# An antibody Fv against an HTH asnC-type domain-containing protein

## The starting interface

The starting design is an antibody Fv that sits across loops and adjoining strand and helix residues of its target, an HTH asnC-type domain-containing protein. All structures and outcomes here come from computation, not measurement.

Target: MDTIDRRLLALLRHDARAAVADLAIALGVSRGTVTNRMAKLQRDGVIAGYTVRLGAEADPDGIRAWTAIAVEGHQQRVVQALLGEAGIAALHDTNGRWDLLAELRVGSLAELSKVLERVRAIPGVSASETSVHLHSYRT

Starting design: VH: EVTLKESGPALVKPTQTLTLTCTFSGFSGSGEGIKAGWIRQPPGKALEWLANIYKMDIKHYNPSLKNRLTISKDTSKNQVVLTMTNMDPVDTATYYCARKDNGDIWVWGQGTMVTVSS VL: DIQMTQSPSSLSASVGDRVTITCLASEDVYGWVAWYQQKPGKAPKLLIYAADNLQSGVPSRFSGSGSGTDYTLTISSLQPEDFATYYCQQEWNGKFTFGGGTKVEIK

This is the structural model for those sequences.
Amino acid sequence: MDTIDRRLLALLRHDARAAVADLAIALGVSRGTVTNRMAKLQRDGVIAGYTVRLGAEADPDGIRAWTAIAVEGHQQRVVQALLGEAGIAALHDTNGRWDLLAELRVGSLAELSKVLERVRAIPGVSASETSVHLHSYRT
Amino acid sequence: EVTLKESGPALVKPTQTLTLTCTFSGFSGSGEGIKAGWIRQPPGKALEWLANIYKMDIKHYNPSLKNRLTISKDTSKNQVVLTMTNMDPVDTATYYCARKDNGDIWVWGQGTMVTVSS
Amino acid sequence: DIQMTQSPSSLSASVGDRVTITCLASEDVYGWVAWYQQKPGKAPKLLIYAADNLQSGVPSRFSGSGSGTDYTLTISSLQPEDFATYYCQQEWNGKFTFGGGTKVEIK
């Protein structure tokens, strides 16, 4: 993947519906080059797909939180259990004072409470801290 | 590759306090992320766990020794320190430090022999 | 606190024998059992972690099994270099507990 491909991907990540003509101007290449590169990136699996991002009022999972997790036990088994949890939208290994960072998206505080109870009950989880997003200023 | 080295006195008199240091080299993360422990082995005897330290300063001690043991991190030096008070000849042992790596595996140091005698 | 009862404390075996060493935990340890080999004057060497995962560089004749409270180390065909002391160890609750060790001697 070359510099043009990386720049094309960055433009598409900002606006996936950008016109081919505008992409070509921004990249300094022909419209045909843009079309061929997009097709190649999609064929090669570099572009896995497209999706929509819902506004807050339309999103049925409007409660968002971060949960940091410390693990005393076998981290891979804890990760496997967390990946089975539908309320977890993303899960990351982190360096520093916490082992894992989970992004939660759920439809209610009641659902959040149940997810957090299950997380704390996973064998090997020694501590957790949850920060509920009260308001997002920039995303 | 992370390496560990135990350091401390080879000889301690009865009633003195032993201080052992485990130094981690090749570690590229925050020192707060260190998970470590101490184990000892008296000559010819079984392995005996002493203490562990985890993230969020969570510590655990062997219950039979907990009043004599203190484990701590010095994150600026990538070190874990064990202090054991009121040493006795029965505490003569090889002392090992160990660190939990990224693969949920404990890696051991080579050990340091501590003899307690007058 | 969790106790690990390792048996036998010693055994005599011949090269080629199948050797089985067991550890019984006083309560569920959820597969958080490691097995170590130790030769005189050396630090313990990890053989098996998380009950059944073979450590890199360890011969495939070593295997681990078990769940709950019952765990087993098996050497399928004992080799001359396998005469050593073996320890089980649990760490599921952030604490270590070692078994008393099993000395494997040549018969």

Numbering is sequential along each chain. Antibody residues are marked heavy or light, and all others belong to the target.

Heavy Lys35 and heavy Lys55 form salt bridges with Asp99, and heavy Met56 rests against Arg97 and Trp98. Heavy Tyr54 and heavy His60 meet Glu72, while heavy Lys100 and heavy Asp104 hydrogen-bond to the backbone between Glu72 and Gln76. The light chain reaches Gly73, His74, Arg77 and Pro123.

## The Glu72 loop and its surroundings

Light Tyr30Arg/Glu91Asn is predicted to be neutral, so the starting design remains the current lead. Light residue 30 only grazes Arg77 in either form. Light Asn91 adds a hydrogen bond to His74, but light Trp92 loses its packing against Pro123, and these changes may cancel.

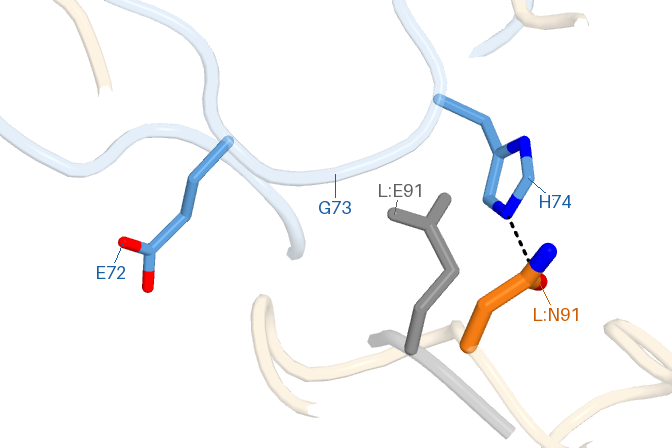
Light Glu91Asn beside Glu72, Gly73 and His74, with the old side chain gray, the new one orange and target residues blue. Only one of the repeated predictions is pictured each time, with dashes for its possible hydrogen bonds; the description keeps to bonds found in a majority of the models.

With heavy Asp104Pro/light Glu91Lys, predicted affinity falls sharply. The aspartate had hydrogen-bonded to the backbone of the helical residues Gln75 and Gln76, which a proline side chain cannot do. The mutant cannot be placed reliably on the target, and the effects of its mutations are not separable.

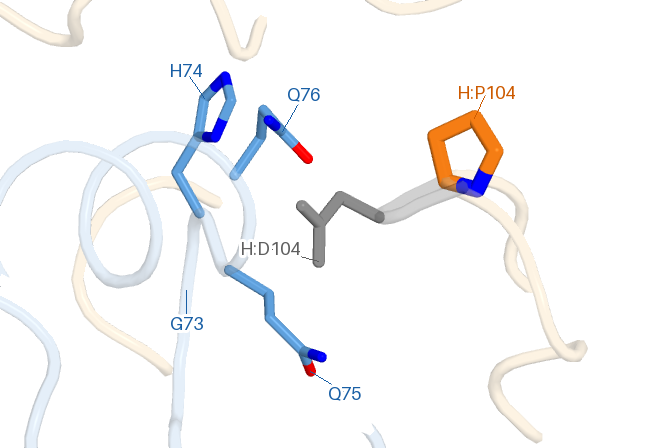
Heavy Asp104Pro beside His74, Gln75 and Gln76.

Heavy Met56Leu/Ile58Arg is predicted to be strongly beneficial and becomes the current lead. In CDR-H2, leucine preserves methionine's packing against Arg97 and Trp98. Arginine keeps isoleucine's contact with Ser126 and adds a salt bridge to Glu72, although heavy His60 stops packing there. The new charge pair is a plausible source of the gain, but neither mutation is tested alone.

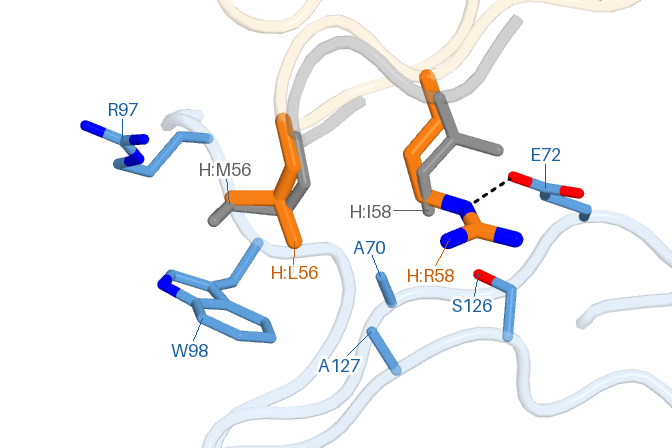
Heavy Met56Leu/Ile58Arg with Glu72, Arg97, Trp98 and Ser126.

Heavy Tyr54Leu weakens predicted binding. Both side chains lie against Glu72, so the contacts alone do not explain the loss. The broad aromatic ring may simply fit better.

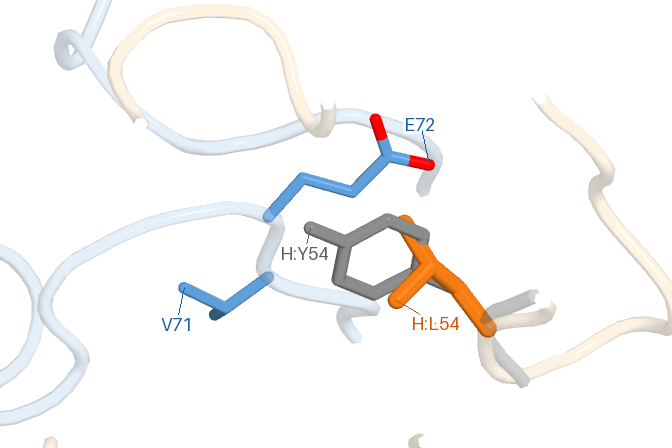
Heavy Tyr54Leu next to Val71 and Glu72.

Heavy Lys55Ser/His60Tyr is predicted to be deleterious. Lysine had paired with Asp99, hydrogen-bonded to the backbone of Gly96 and Trp98, and packed along that loop, whereas serine offers only a hydrogen bond to Asp99. Tyrosine retains histidine's hydrogen bond to Glu72 and adds packing, which suggests that the cost lies mainly in losing the long, charged lysine.

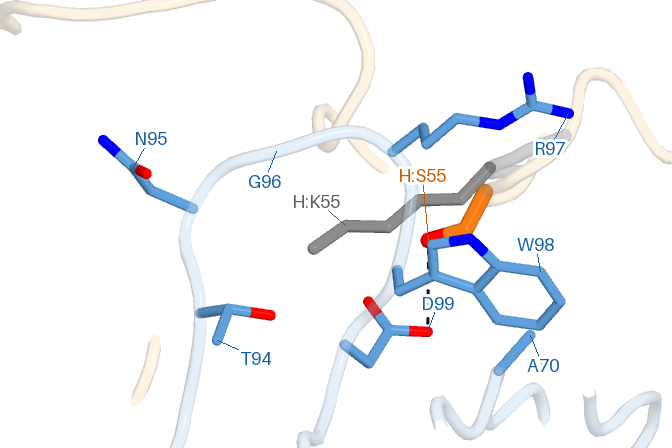
Heavy Lys55Ser beside Gly96, Arg97, Trp98 and Asp99.

For light Gly31Trp/Glu91Asn, predicted affinity falls. Tryptophan packs against Arg77, which glycine scarcely reached, while the backbone of light Ala50 loses its hydrogen bond to that arginine. Light residue 91 stays marginal to Glu72. The added bulk may displace Arg77, though both mutations could contribute.

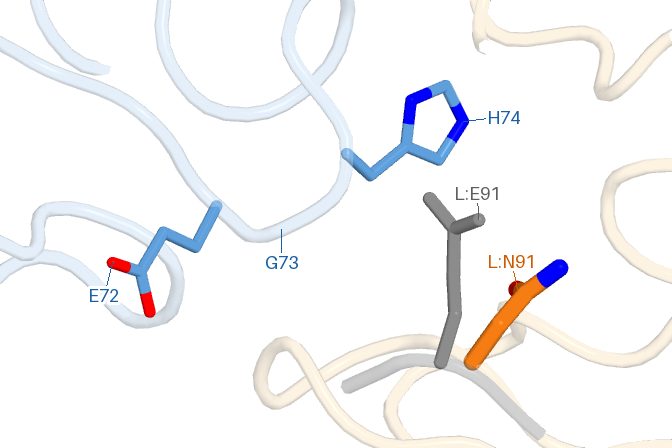
Light Glu91Asn near Glu72, Gly73 and His74.

## CDR-H3 and the stretch from Glu72 to Arg77

Heavy Asp104Gly makes predicted binding much weaker. Glycine keeps no stable contact, giving up the packing against His74 and Gln75 and the hydrogen bonds to the Gln75 and Gln76 backbone. A carboxylate suits the exposed amides at the start of a helix, and this single mutation points to the aspartate as an anchor.

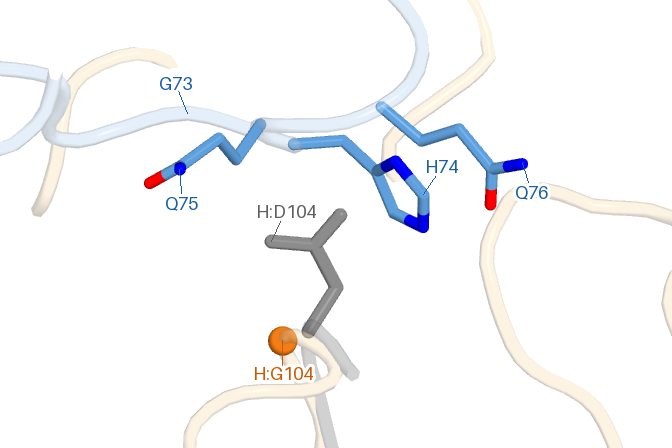
Heavy Asp104Gly with His74, Gln75 and Gln76.

Heavy Arg58Gln/light Gly31Glu lowers predicted affinity. Glutamine hydrogen-bonds to Glu72 and Ser126 but forfeits the salt bridge, and heavy Lys55 loses its hold on Gly96 and Trp98. A new salt bridge from light Glu31 to Arg77 apparently does not compensate.

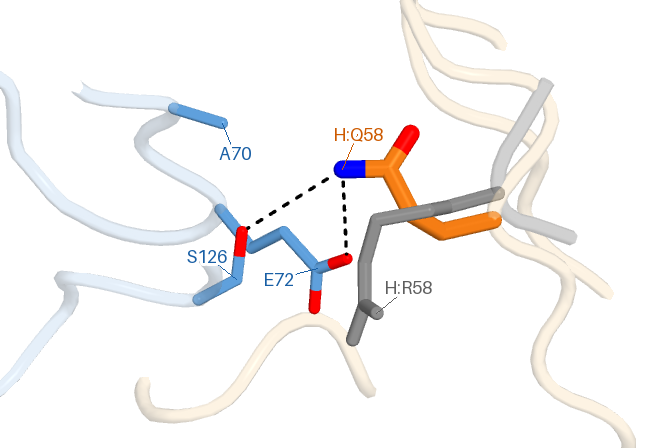
Heavy Arg58Gln beside Ala70, Glu72 and Ser126.

The heavy Lys100His mutant has weaker predicted binding. Lysine's hydrogen bond to the Gly73 backbone disappears, and the shorter histidine finds no lasting contact. Heavy Asp104 also lets go of Gln75 and Gln76, so the lysine may help position the rest of CDR-H3.

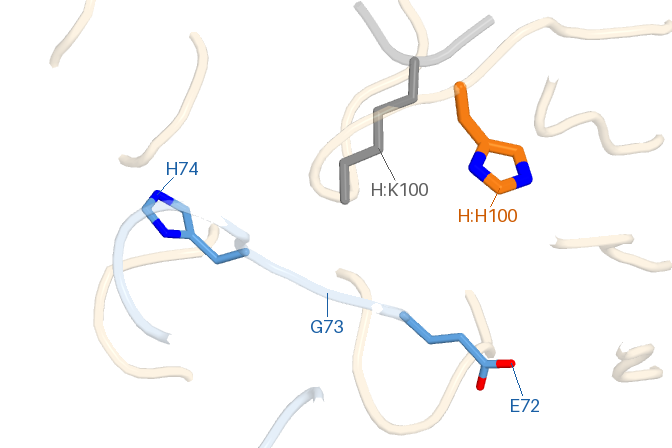
Heavy Lys100His near Glu72, Gly73 and His74.

Heavy Asp104Thr/light Gly94Lys is predicted to be strongly deleterious. No dependable pose emerges to show whether lysine reaches Glu72, which glycine only brushed. Loss of the aspartate's bonds to the helix could suffice to explain the result, given the effect of heavy Asp104Gly alone.

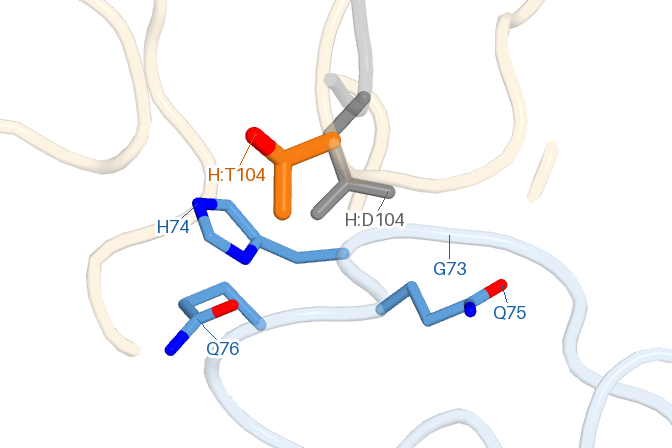
Heavy Asp104Thr next to His74, Gln75 and Gln76.

## The loop around Gly96 and Arg97

With heavy Gly33Phe/light Trp92Leu, predicted affinity rises, and this mutant becomes the current lead. In CDR-H1, phenylalanine covers Gly96 and Arg97, where glycine made almost no contact. Leucine touches Pro123 less than tryptophan did, and heavy Lys55 loses its contacts with Trp98. The new aromatic packing may outweigh these losses, although its contribution is not isolated.

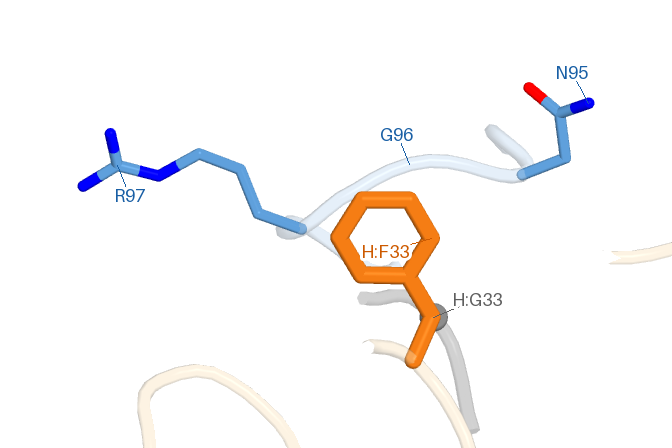
Heavy Gly33Phe beside Asn95, Gly96 and Arg97.

Heavy Phe33Asp/light Gly94Arg causes a large drop in predicted affinity. Aspartate trades the ring's packing for contact with Asn95 and a hydrogen bond to the Gly96 backbone. Arginine forms a salt bridge with Glu72 in place of glycine's backbone-to-backbone hydrogen bond. The new polar contacts may not repay the lost packing and the cost of stripping water from charged groups.

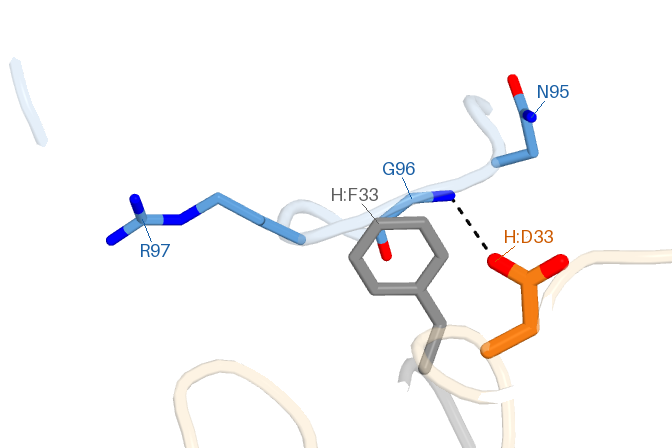
Heavy Phe33Asp with Asn95, Gly96 and Arg97.

For heavy Lys55Tyr/light Asn93His, predicted binding is far weaker. The complex cannot be modelled with confidence, leaving the new contacts unknown. Asparagine had only skimmed Glu72, whereas lysine held Gly96, Arg97 and Asp99, so losing the lysine is the likelier cause.

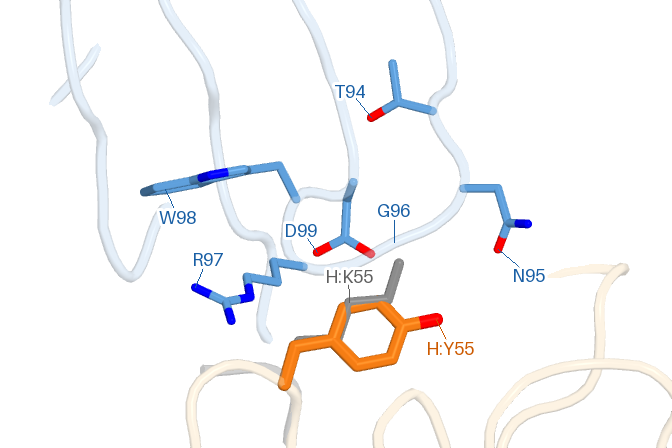
Heavy Lys55Tyr near Gly96, Arg97, Trp98 and Asp99.

## The light-chain face and CDR-H2

Light Trp32Asp is predicted to be beneficial and is carried into the current lead. Tryptophan had spread over Gly73, His74, Pro123 and Gly124. Aspartate still packs against His74, hydrogen-bonds to its backbone and forms a salt bridge with Arg77. Nearby, light Tyr30 gains packing with Arg77, and light Tyr49 and heavy Asp104 gain contacts with His74. A small acidic residue seems to complement this patch while letting its neighbours approach.

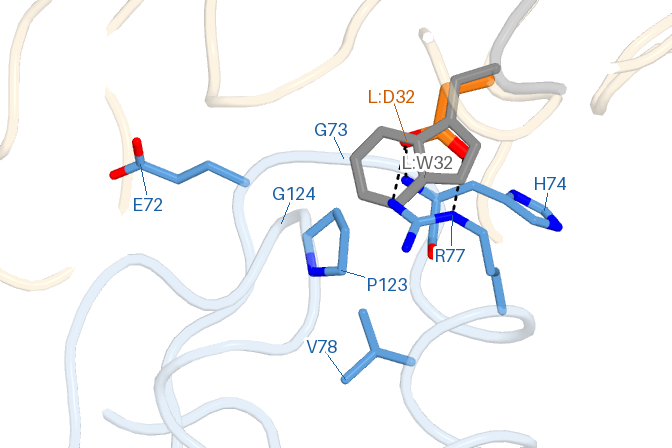
Light Trp32Asp among Gly73, His74, Arg77, Pro123 and Gly124.

Heavy Arg58Asn/light Asp32Thr reduces predicted affinity. Asparagine hydrogen-bonds to Glu72 and threonine rests against His74, but the salt bridges to Glu72 and Arg77 are gone, along with the neighbouring contacts that accompanied light Asp32. These neutral polar groups appear to be poor substitutes for matched charges.

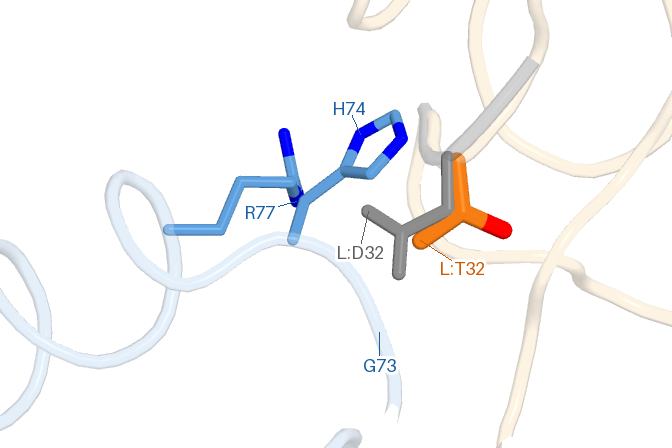
Light Asp32Thr beside Gly73, His74 and Arg77.

Light Leu92Ile leaves predicted binding essentially unchanged and is not retained. Both isomers pack against Pro123, so the branching seems to matter little, even though light Glu91 loses a hydrogen bond to the His74 backbone.

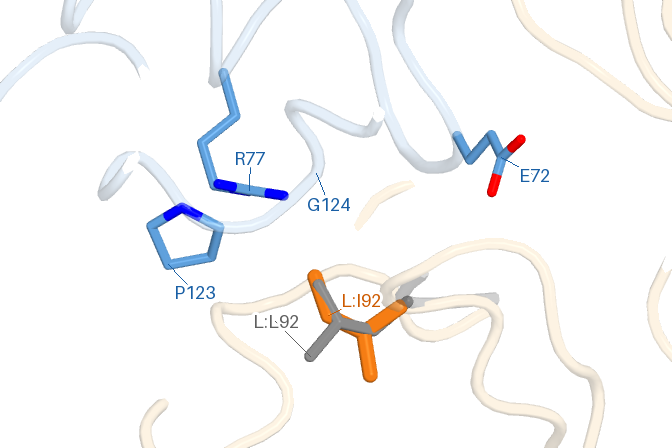
Light Leu92Ile near Pro123 and Gly124.

Heavy Leu56Tyr/light Asn93Asp is predicted to be highly deleterious. Tyrosine keeps leucine's contact with Arg97 but not with Trp98. In the current lead, light Asn93 hydrogen-bonds to the backbone of Glu72 and Gly124, whereas aspartate merely grazes Glu72. Heavy Arg58 also stops packing against Glu72. Either mutation, or both, could be responsible.

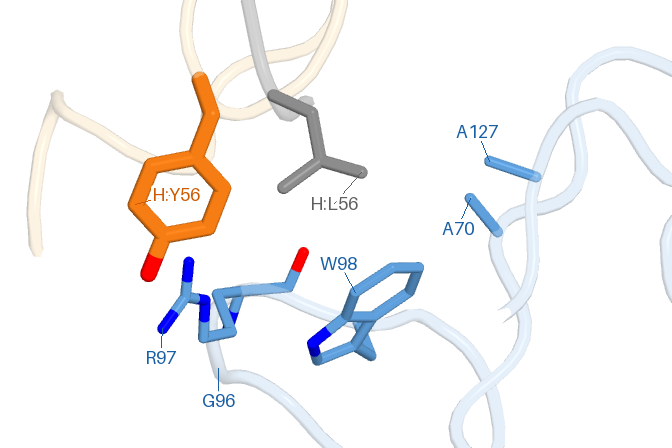
Heavy Leu56Tyr beside Ala70, Arg97 and Trp98.

## The assembled interface

The best design combines heavy Gly33Phe/Met56Leu/Ile58Arg with light Trp32Asp/Trp92Leu, and its predicted binding is much stronger than that of the starting design.

Final design: VH: EVTLKESGPALVKPTQTLTLTCTFSGFSGSGEFIKAGWIRQPPGKALEWLANIYKLDRKHYNPSLKNRLTISKDTSKNQVVLTMTNMDPVDTATYYCARKDNGDIWVWGQGTMVTVSS VL: DIQMTQSPSSLSASVGDRVTITCLASEDVYGDVAWYQQKPGKAPKLLIYAADNLQSGVPSRFSGSGSGTDYTLTISSLQPEDFATYYCQQELNGKFTFGGGTKVEIK

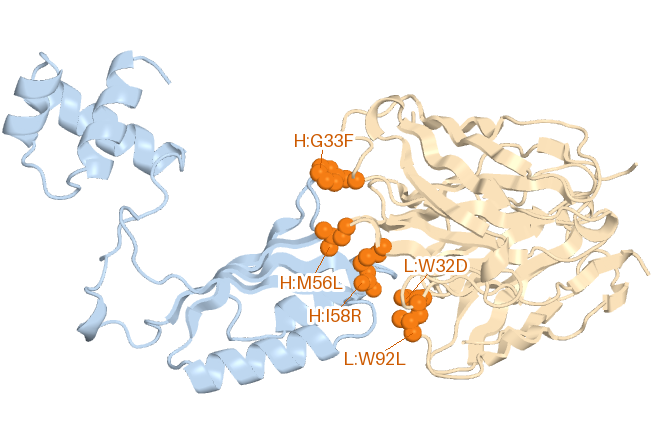
The final complex, with the target pale blue, the antibody pale orange and side chains that differ from the start as orange spheres.

The predictions favor matched charges at specific sites: heavy Lys35 and heavy Lys55 at Asp99, heavy Arg58 at Glu72, and light Asp32 at Arg77. They also favor side chains that engage the target's backbone, above all heavy Asp104 at Gln75 and Gln76, supported by heavy Lys100 at Gly73. The preferred packing comes from aromatic rings at heavy 33 and heavy 54, leucine at heavy 56, and either leucine or isoleucine at light 92.

The predictions argue against replacing heavy Asp104, heavy Lys100 or heavy Tyr54. With less certainty, because the mutations come in pairs, they also disfavor removing the charges at heavy 55 and heavy 58, enlarging light Gly31 or light Gly94, and altering light Asn93. An added salt bridge does not ensure higher predicted affinity when existing packing or backbone hydrogen bonds are lost with it.